# Designing a minibinder against an FkbM family methyltransferase

Target, an FkbM family methyltransferase from Saprospiraceae: MLLFKSFWINLIVKTKIILWHDQIKWIVSRDFQSTKNPYYYGISDKEEFQLIDLVCKPGDVFFDIGANIGLYSIYFSKIKKLQCYQFEPNESARAINLKIQVLNAITHLNTLLPYALSNKNGQSYFTNNQDINNHLSDQVTGLKVDVKRLDDLNDLPQAHIIKIDTELEDYKVLLGAHRFLQSQCLKAIILEYNKSELQKVINLLSNYSFECIRMNKYKIIPNEDFQPSIAGNLLFIKRNLKL

Starting binder: MAGLSPEERHRVIEEAARELGREVAEVYGLDEEDVYYNALLYLLVEDYESGDWRAAFEELLAEARAERAREERERR

The two are predicted to dock like this:
């Protein structure tokens, strides 16, 4: 008797399920901080969301690199019917990601891959320096993860949209992604602002005919000063993209 | 279950989770909506991993019903 009541209480205390954007069942977990931010801050007002929403069409392919719990991929697969390929080396994040997918019946629109992406194949490490619930969403684990070049993953379709959030590897991801960057179907690239690599990223993406932009109320604005969005990203669109 | 679309399969599991929500919440004095959503997640994960959510559903439901019967006996 007490064990079965405790079973239910443990589930309910650890996990709250809410409706996000009125259509998406979302998991808010005490054990994973990343699950709280999208619920509390109205993420759909972000320039990143506006760019993807403006340029995407049903069936478009979205690469979500550093997907974490899958905020973007879950939203766009559920709401816009994109085919999402998510790259997330953190096992705890992938587990929550998958749970949100099953809650929303969108596993058929999502491919969840355990790779970190870079300019080289190999292995890297995540470290976990805390065992308290609040640290799971922001922690690096102490486990080896496979590192891949995007170009060396032969079973992937060409992408229409790429978002990169790898915290230190965004430029290296681009260096390993030539086949996808040169593709005529690639519409937009979103990546983290990094002052130390800024000019390298701008030069590289200009060679693939991408220009830096901002979004204001779903309108594309030139970003000649290369200012990051409020979320700390640079947004790029293919020159002469027809919407 | 064979021949069900993903949406139809999901709806069948939702119905089962609703039944758990009612039965478990009443017996243990828990919020029915909280029980429903957590049951739904539990059963959907079981179905995804093993393809057989029904055994987990039947076990959880039987335990809730057994607890109701115990409480009724104790109140007499």
């Amino acid at each position: 008797m007490l064990l079965f009541k405790s079973f239910w209480i443990n589930l309910i205390v650890k996990t709250k399920i809410i409706l996000w954007h009125d259509q998406i069942k979302w998991i808010v977990s005490r054990d994973f901080q990343s699950t709280k931010n999208p619920y509390y801050y109205g993420i759909s007002d972000k320039e990143e969301f506006q760019l993807i929403d403006l340029v995407c069409k049903p069936g478009d392919v979205f690469f979500d690199i550093g997907a974490n719990i899958g905020l973007y991929s879950i939203y766009f697969s559920k709401i816009k019917k994109l085919q999402c390929y998510q790259f997330e080396p953190n096992e705890s994040a992938r587990a929550i990601n998958l749970k949100i997918q099953v809650l929303n019946a969108i596993t058929h629109l999502n491919t969840l891959l355990p790779y970190a992406l870079s300019n080289k194949n190999g292995q890297s490490y995540f470290t976990n320096n805390q065992d308290i619930n609040n640290h799971l969403s922001d922690q690096v684990t102490g486990l080896k993860v496979d590192v891949k070049r995007l170009d060396d993953l032969n079973d992937l379709p060409q992408a229409h949209i790429i978002k990169i959030d790898t915290e230190l590897e965004d430029y290296k991801v681009l260096l390993g992604a030539h086949r996808f960057l040169q593709s005529q179907c690639l519409k937009a690239i979103i990546l983290e602002y990094n002052k130390s690599e800024l000019q390298k990223v701008i030069n590289l993406l200009s060679n693939y005919s991408f220009e830096c932009i901002r979004m204001n109320k779903y309108k594309i604005i030139p970003n000649e000063d290369f200012q990051p969005s409020i979320a700390g990203n640079l947004l790029f669109i293919k020159r002469n993209l027809k919407l | 279950m064979a021949g069900l679309s993903p949406e139809e399969r999901h709806r069948v599991i939702e119905e089962a989770a609703r039944e758990l929500g009612r039965e478990v919440a009443e017996v243990y004095g828990l919020d029915e909506e909280d029980v429903y959503y957590n049951a739904l997640l539990y059963l959907l994960v079981e179905d995804y991993e093993s393809g057989d959510w029904r055994a987990a559903f039947e076990e959880l439901l039987a335990e809730a019903r057994a607890e109701r019967a115990r409480e009724e006996r104790e109140r007499r």

Every structure and every shift in binding described here is computed, and none has been checked by experiment.

## 1. Mutant V24L, Y48F

What do V24L in binder helix 1 and Y48F in helix 2 do to the starting design?

Prediction: The pair is expected to hurt binding. Originally, V24 rests against target W8, and Y48 against target L98, V102 and T107. Leucine moves the side chain's branch point outward and phenylalanine drops a hydroxyl, but the mutant cannot be placed reliably, so contacts cannot explain the loss. The starting design remains the incumbent, the best so far.

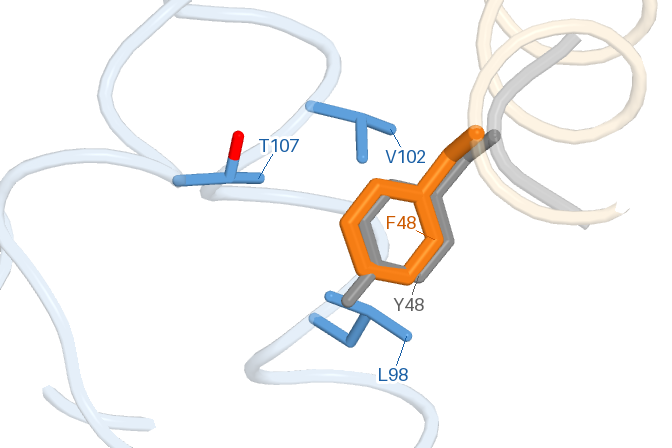
Y48F beside target L98, V102 and T107, with the old side chain gray, the new one orange and target residues blue. Each close-up shows one of several predicted models, with close polar atoms joined by dashes; the text counts only contacts that most of the models share.

## 2. Mutant V24F, L41F

How does the binder respond to the aromatic mutations V24F and L41F?

Prediction: Predicted affinity is far lower. The incumbent's L41, on helix 2, nestles among target I17, I27, K99 and L103. Rigid rings may fit poorly there or beside target W8, though the mutant's binding geometry is too uncertain to tell.

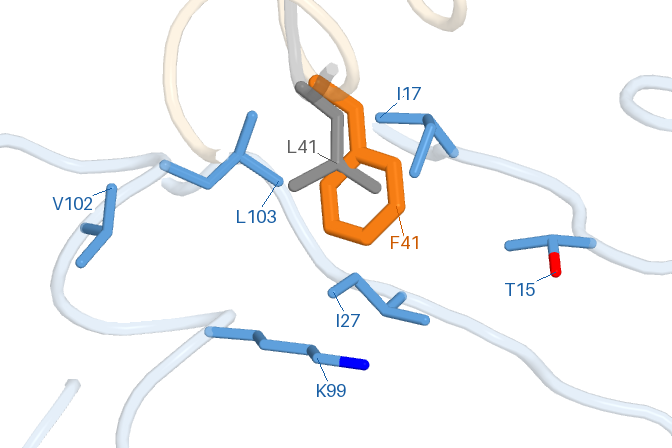
L41F among target I17, I27, K99 and L103.

## 3. Mutant L30V, D34Y

What follows from L30V in a binder loop and D34Y in helix 2?

Prediction: These mutations are predicted to impair binding severely. L30 only grazes target W8, I9 and I12, while D34 lies against target I12 and forms a salt bridge with target K16. Tyrosine cannot supply that charge, but with no trustworthy model of this complex, the cause stays open.

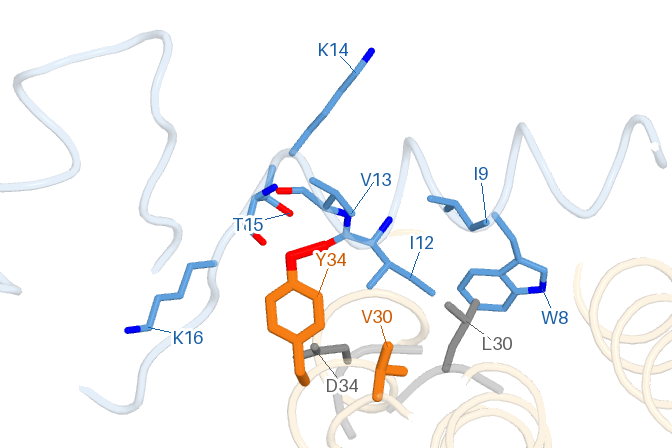
D34Y and L30V near target W8, I9, I12 and K16.

## 4. Mutant Y37M, N38H

How do the neighbouring mutations Y37M and N38H in binder helix 2 fare?

Prediction: They are expected to help. M37 keeps tyrosine's contacts with target I17 and K25. H38 retains asparagine's packing against target L11 and I12, reaches I17, and hydrogen bonds to T15 and to the L11 and T15 backbone. Its ring plausibly suits a site that mixes nonpolar side chains with polar groups, although M37 may share the credit. This mutant becomes the incumbent.

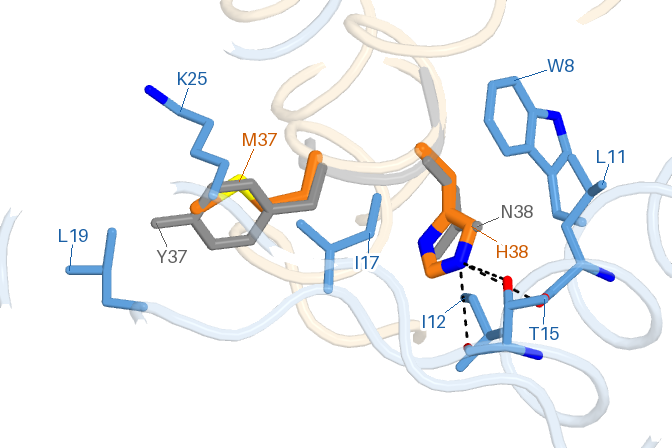
N38H and Y37M with target L11, I12, T15, I17 and K25.

## 5. Mutant V24I, L44A

What if V24I enlarges one binder side chain while L44A shrinks another?

Prediction: Predicted affinity is higher. I24 touches target F4 as well as W8, while A44, on helix 2, keeps target V102 but gives up L103. Elsewhere, binder P6, H10 and H38 gain packing against target H108, L103 and W8 respectively, and binder L30 leaves W8. Isoleucine may offer extra reach while preserving valine's branching near the backbone, but neither mutation is tested alone. Both carry forward.

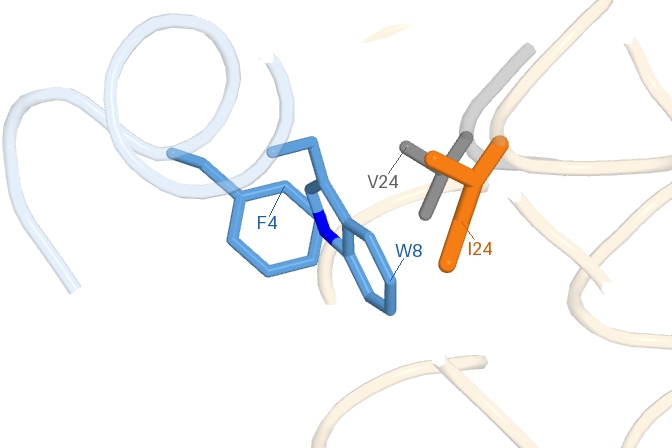
V24I beside target F4 and W8.

## 6. Mutant Y48K, A64V

What is the effect of Y48K together with A64V in binder helix 3?

Prediction: The combination is predicted to impair binding and is dropped. Y48 spans target L98, V102 and T107, whereas K48 meets only V102. V64 settles against target F4, which alanine only brushes. A flexible, charged lysine probably covers the largely nonpolar patch less well than a broad ring.

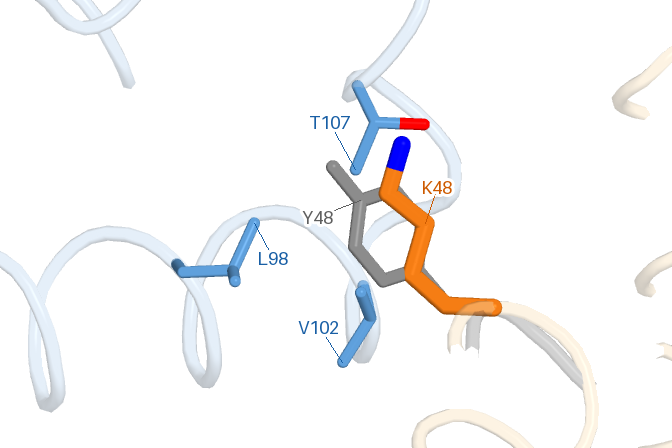
Y48K facing target L98, V102 and T107.

## 7. Mutant H38V, L60A

How does the binder fare with the smaller side chains of H38V and L60A?

Prediction: Predicted affinity falls below the incumbent's. V38 still meets target W8, L11 and I12, but loses histidine's contacts with T15 and I17, including the backbone hydrogen bond. A60 hardly reaches target F4 and W8, which leucine covers. Other binder residues gain contacts with those rings, while V35 leaves W8 and D34 loses its salt bridge. Either shortened side chain could be responsible.

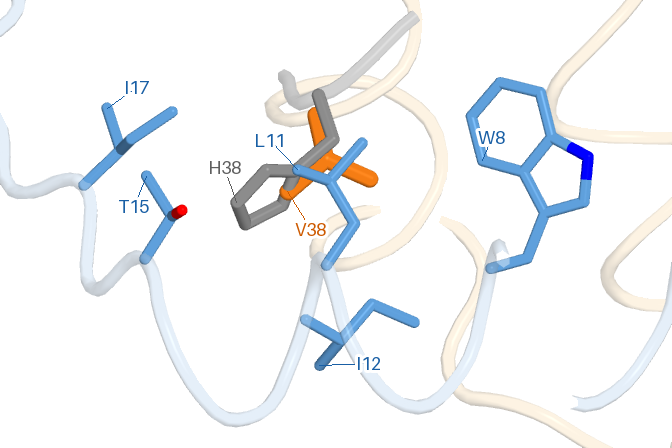
H38V with target W8, L11, I12, T15 and I17.

## 8. Mutant Y36H, L41T

What happens when binder helix 2 carries Y36H and L41T?

Prediction: This is expected to hurt badly, and the incumbent stays. Y36 only skims target K25, and H36 makes no lasting contact. The larger structural change is at position 41, where leucine packs among target I17, I27, K99 and L103 but threonine scarcely reaches the site. The short, polar side chain likely leaves a hydrophobic hollow unfilled.

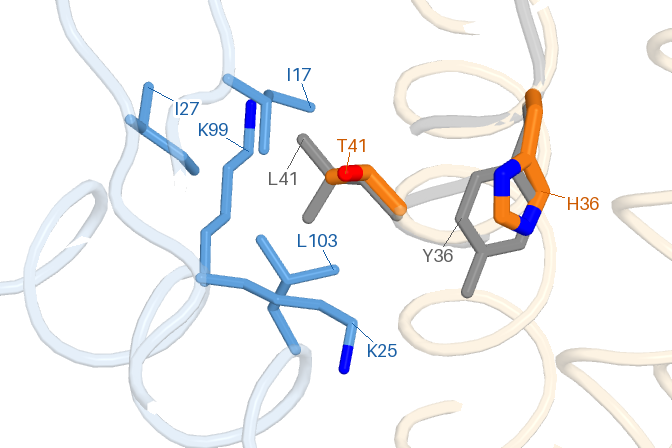
L41T and Y36H near target I17, K25, I27, K99 and L103.

## 9. Mutant V35S, H38N

What comes of pairing V35S with H38N, which restores the binder's original asparagine?

Prediction: Binding is predicted to weaken, so neither mutation is kept. V35 lies against target W8, whereas S35 merely brushes target I12. N38 holds target L11 and I12 but loses W8, T15 and I17. Binder I24 and L60 also lose contact with target F4 and W8 respectively. This fits a useful role for histidine, though the polar serine could also contribute.

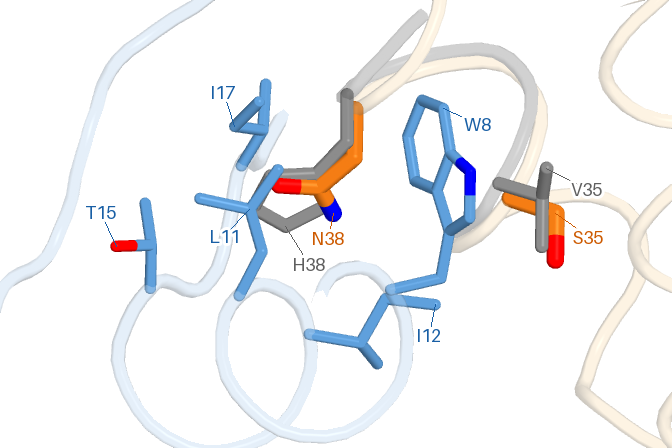
H38N and V35S beside target W8, L11, I12, T15 and I17.

## 10. Mutant L30F, D34E

How does a binder with L30F and D34E compare with the incumbent?

Prediction: Predicted affinity is essentially unchanged. F30 extends the loop's contact from target I9 to W8 and I12 as well. E34 stays against target I12 but loses the salt bridge to K16 despite keeping the negative charge, and binder L60 leaves target W8. Gains and losses may cancel. The incumbent is retained.

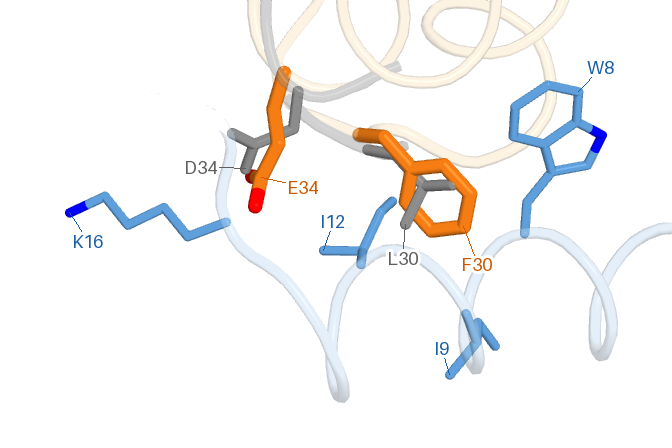
L30F and D34E with target W8, I9, I12 and K16.

## 11. Mutant D34R, A39V

What do D34R and A39V do in binder helix 2?

Prediction: They are expected to hurt and are set aside. R34 still touches target I12, but puts a positive charge near target K16, where aspartate forms a salt bridge. V39 meets target W8 as alanine does, while binder H38 and L60 lose that ring. Charge repulsion is a plausible cause, and crowding around W8 is another.

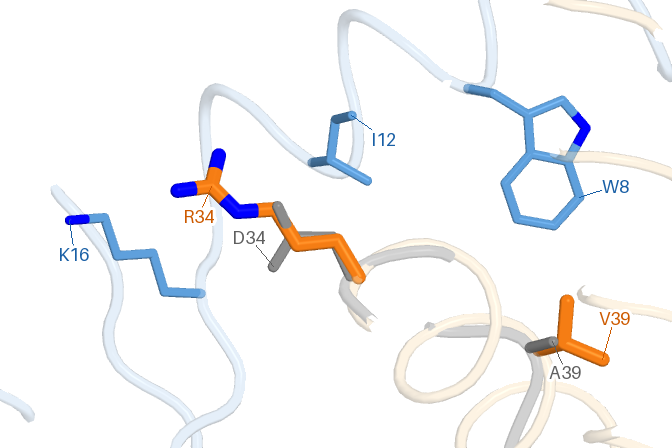
D34R and A39V near target W8, I12 and K16.

## 12. Mutant V45L, E49K

Farther along binder helix 2, what is the effect of V45L and E49K?

Prediction: The pair is predicted to improve binding. V45 hardly reaches target K99 and V102, whereas the longer L45 packs against both. Lysine's hydrocarbon stem can make a good partner for leucine. Position 49 has no persistent target contact before or after, so L45 is the likelier contributor, though a charge effect remains possible. Binder L41 loses target I27. Both mutations join the incumbent.

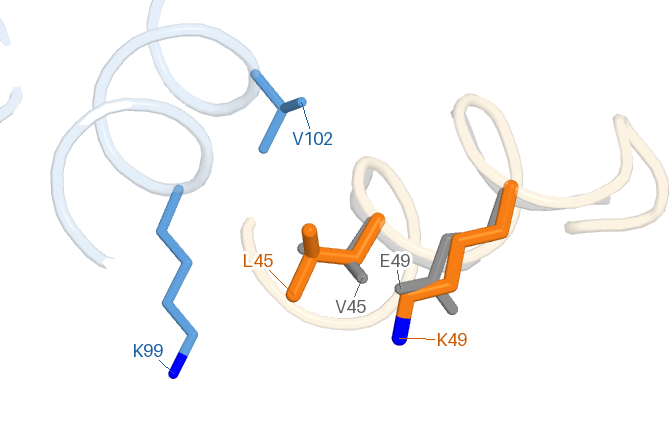
V45L and E49K with target K99 and V102.

## 13. Mutant L41Q, A64P

How does the binder respond to L41Q in helix 2 and A64P in helix 3?

Prediction: Predicted affinity drops sharply, and the incumbent stands. Q41 keeps target K99 and L103 but loses I17. P64 lacks even alanine's faint contact with target F4, and binder D34 loses its salt bridge. A polar amide may suit the hydrophobic site poorly, and proline may distort helix 3, but the effects cannot be separated.

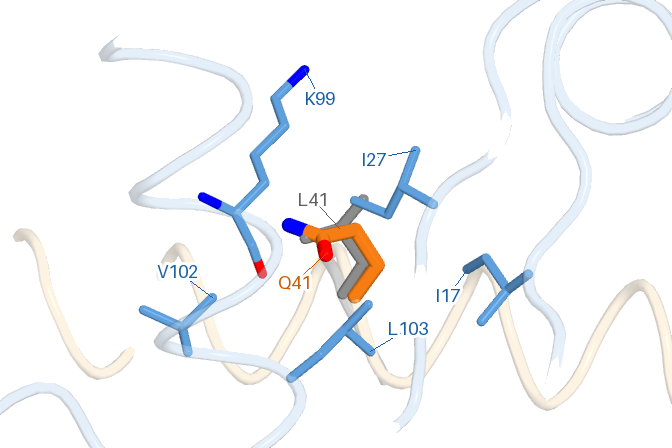
L41Q among target I17, I27, K99 and L103.

## 14. Mutant L40R, L45M

What follows from L40R and L45M in binder helix 2?

Prediction: The mutations are predicted to impair binding greatly and are discarded. L40 lies against target K25 and L103; R40 loses L103 and brings a like charge close to K25. Binder H10 also loses its packing and backbone hydrogen bond with target L103, and binder P6 leaves target H108. M45 preserves leucine's contacts with target K99 and V102, making arginine the likelier cause.

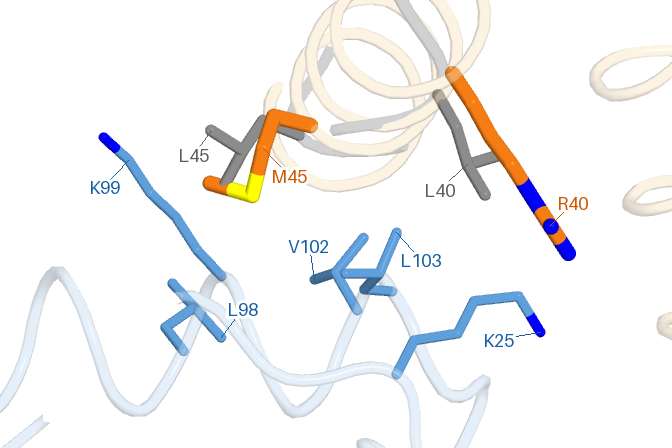
L45M and L40R near target K25, K99, V102 and L103.

## 15. Mutant E7N, E67D

What do E7N in binder helix 1 and E67D in helix 3 change?

Prediction: They are expected to make little difference, so the incumbent stays. N7 trades a glancing contact with target H108 for one with A105. Unlike E67, D67 packs against target L2, L3 and F4 and hydrogen bonds to the L3 and F4 backbone. Binder Y28 and R70 also gain contacts there, while L30 leaves target I9. The contacts do not explain why this brings no predicted gain.

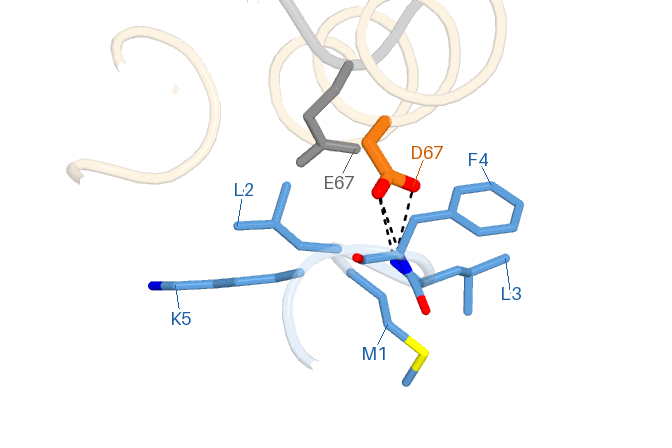
E67D beside target L2, L3 and F4.

## What this target wants from a binder

The best design is mutant 12, which carries V24I, Y37M, N38H, L44A, V45L and E49K. Its modelled interface is confident, and its predicted affinity is far higher than the starting binder's.

Final binder: MAGLSPEERHRVIEEAARELGREIAEVYGLDEEDVYMHALLYLALEDYKSGDWRAAFEELLAEARAERAREERERR

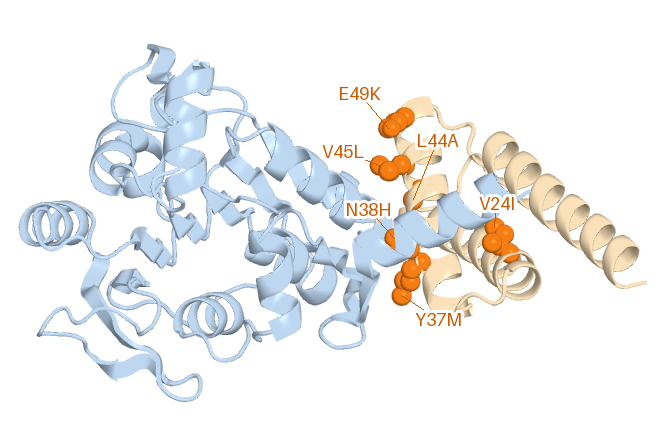
The whole final complex, with the target pale blue, the binder pale orange and side chains that differ from the start as orange spheres.

Because the mutations come in pairs, preferences at single positions are inferences. The predictions favor a largely hydrophobic face on binder helix 2, with M37, L40, L41, A44 and L45 covering target I17, K25, K99, V102 and L103, and Y48 extending over target L98 and T107. At binder position 38 they favor histidine, which combines packing with a hydrogen bond to the target T15 backbone.

Around target F4 and W8, the favored design supplies nonpolar surface from I24, Y28, V35, A39 and L60. It also pairs acidic E14 and D34 with target K25 and K16.

The predictions argue against polar or aromatic replacements for binder L41, against arginine at 34 or 40 beside the target's lysines, and more tentatively against shrinking 35 or 60 or putting proline in helix 3. They favor side chains matched to each site in size and charge over simply adding contacts.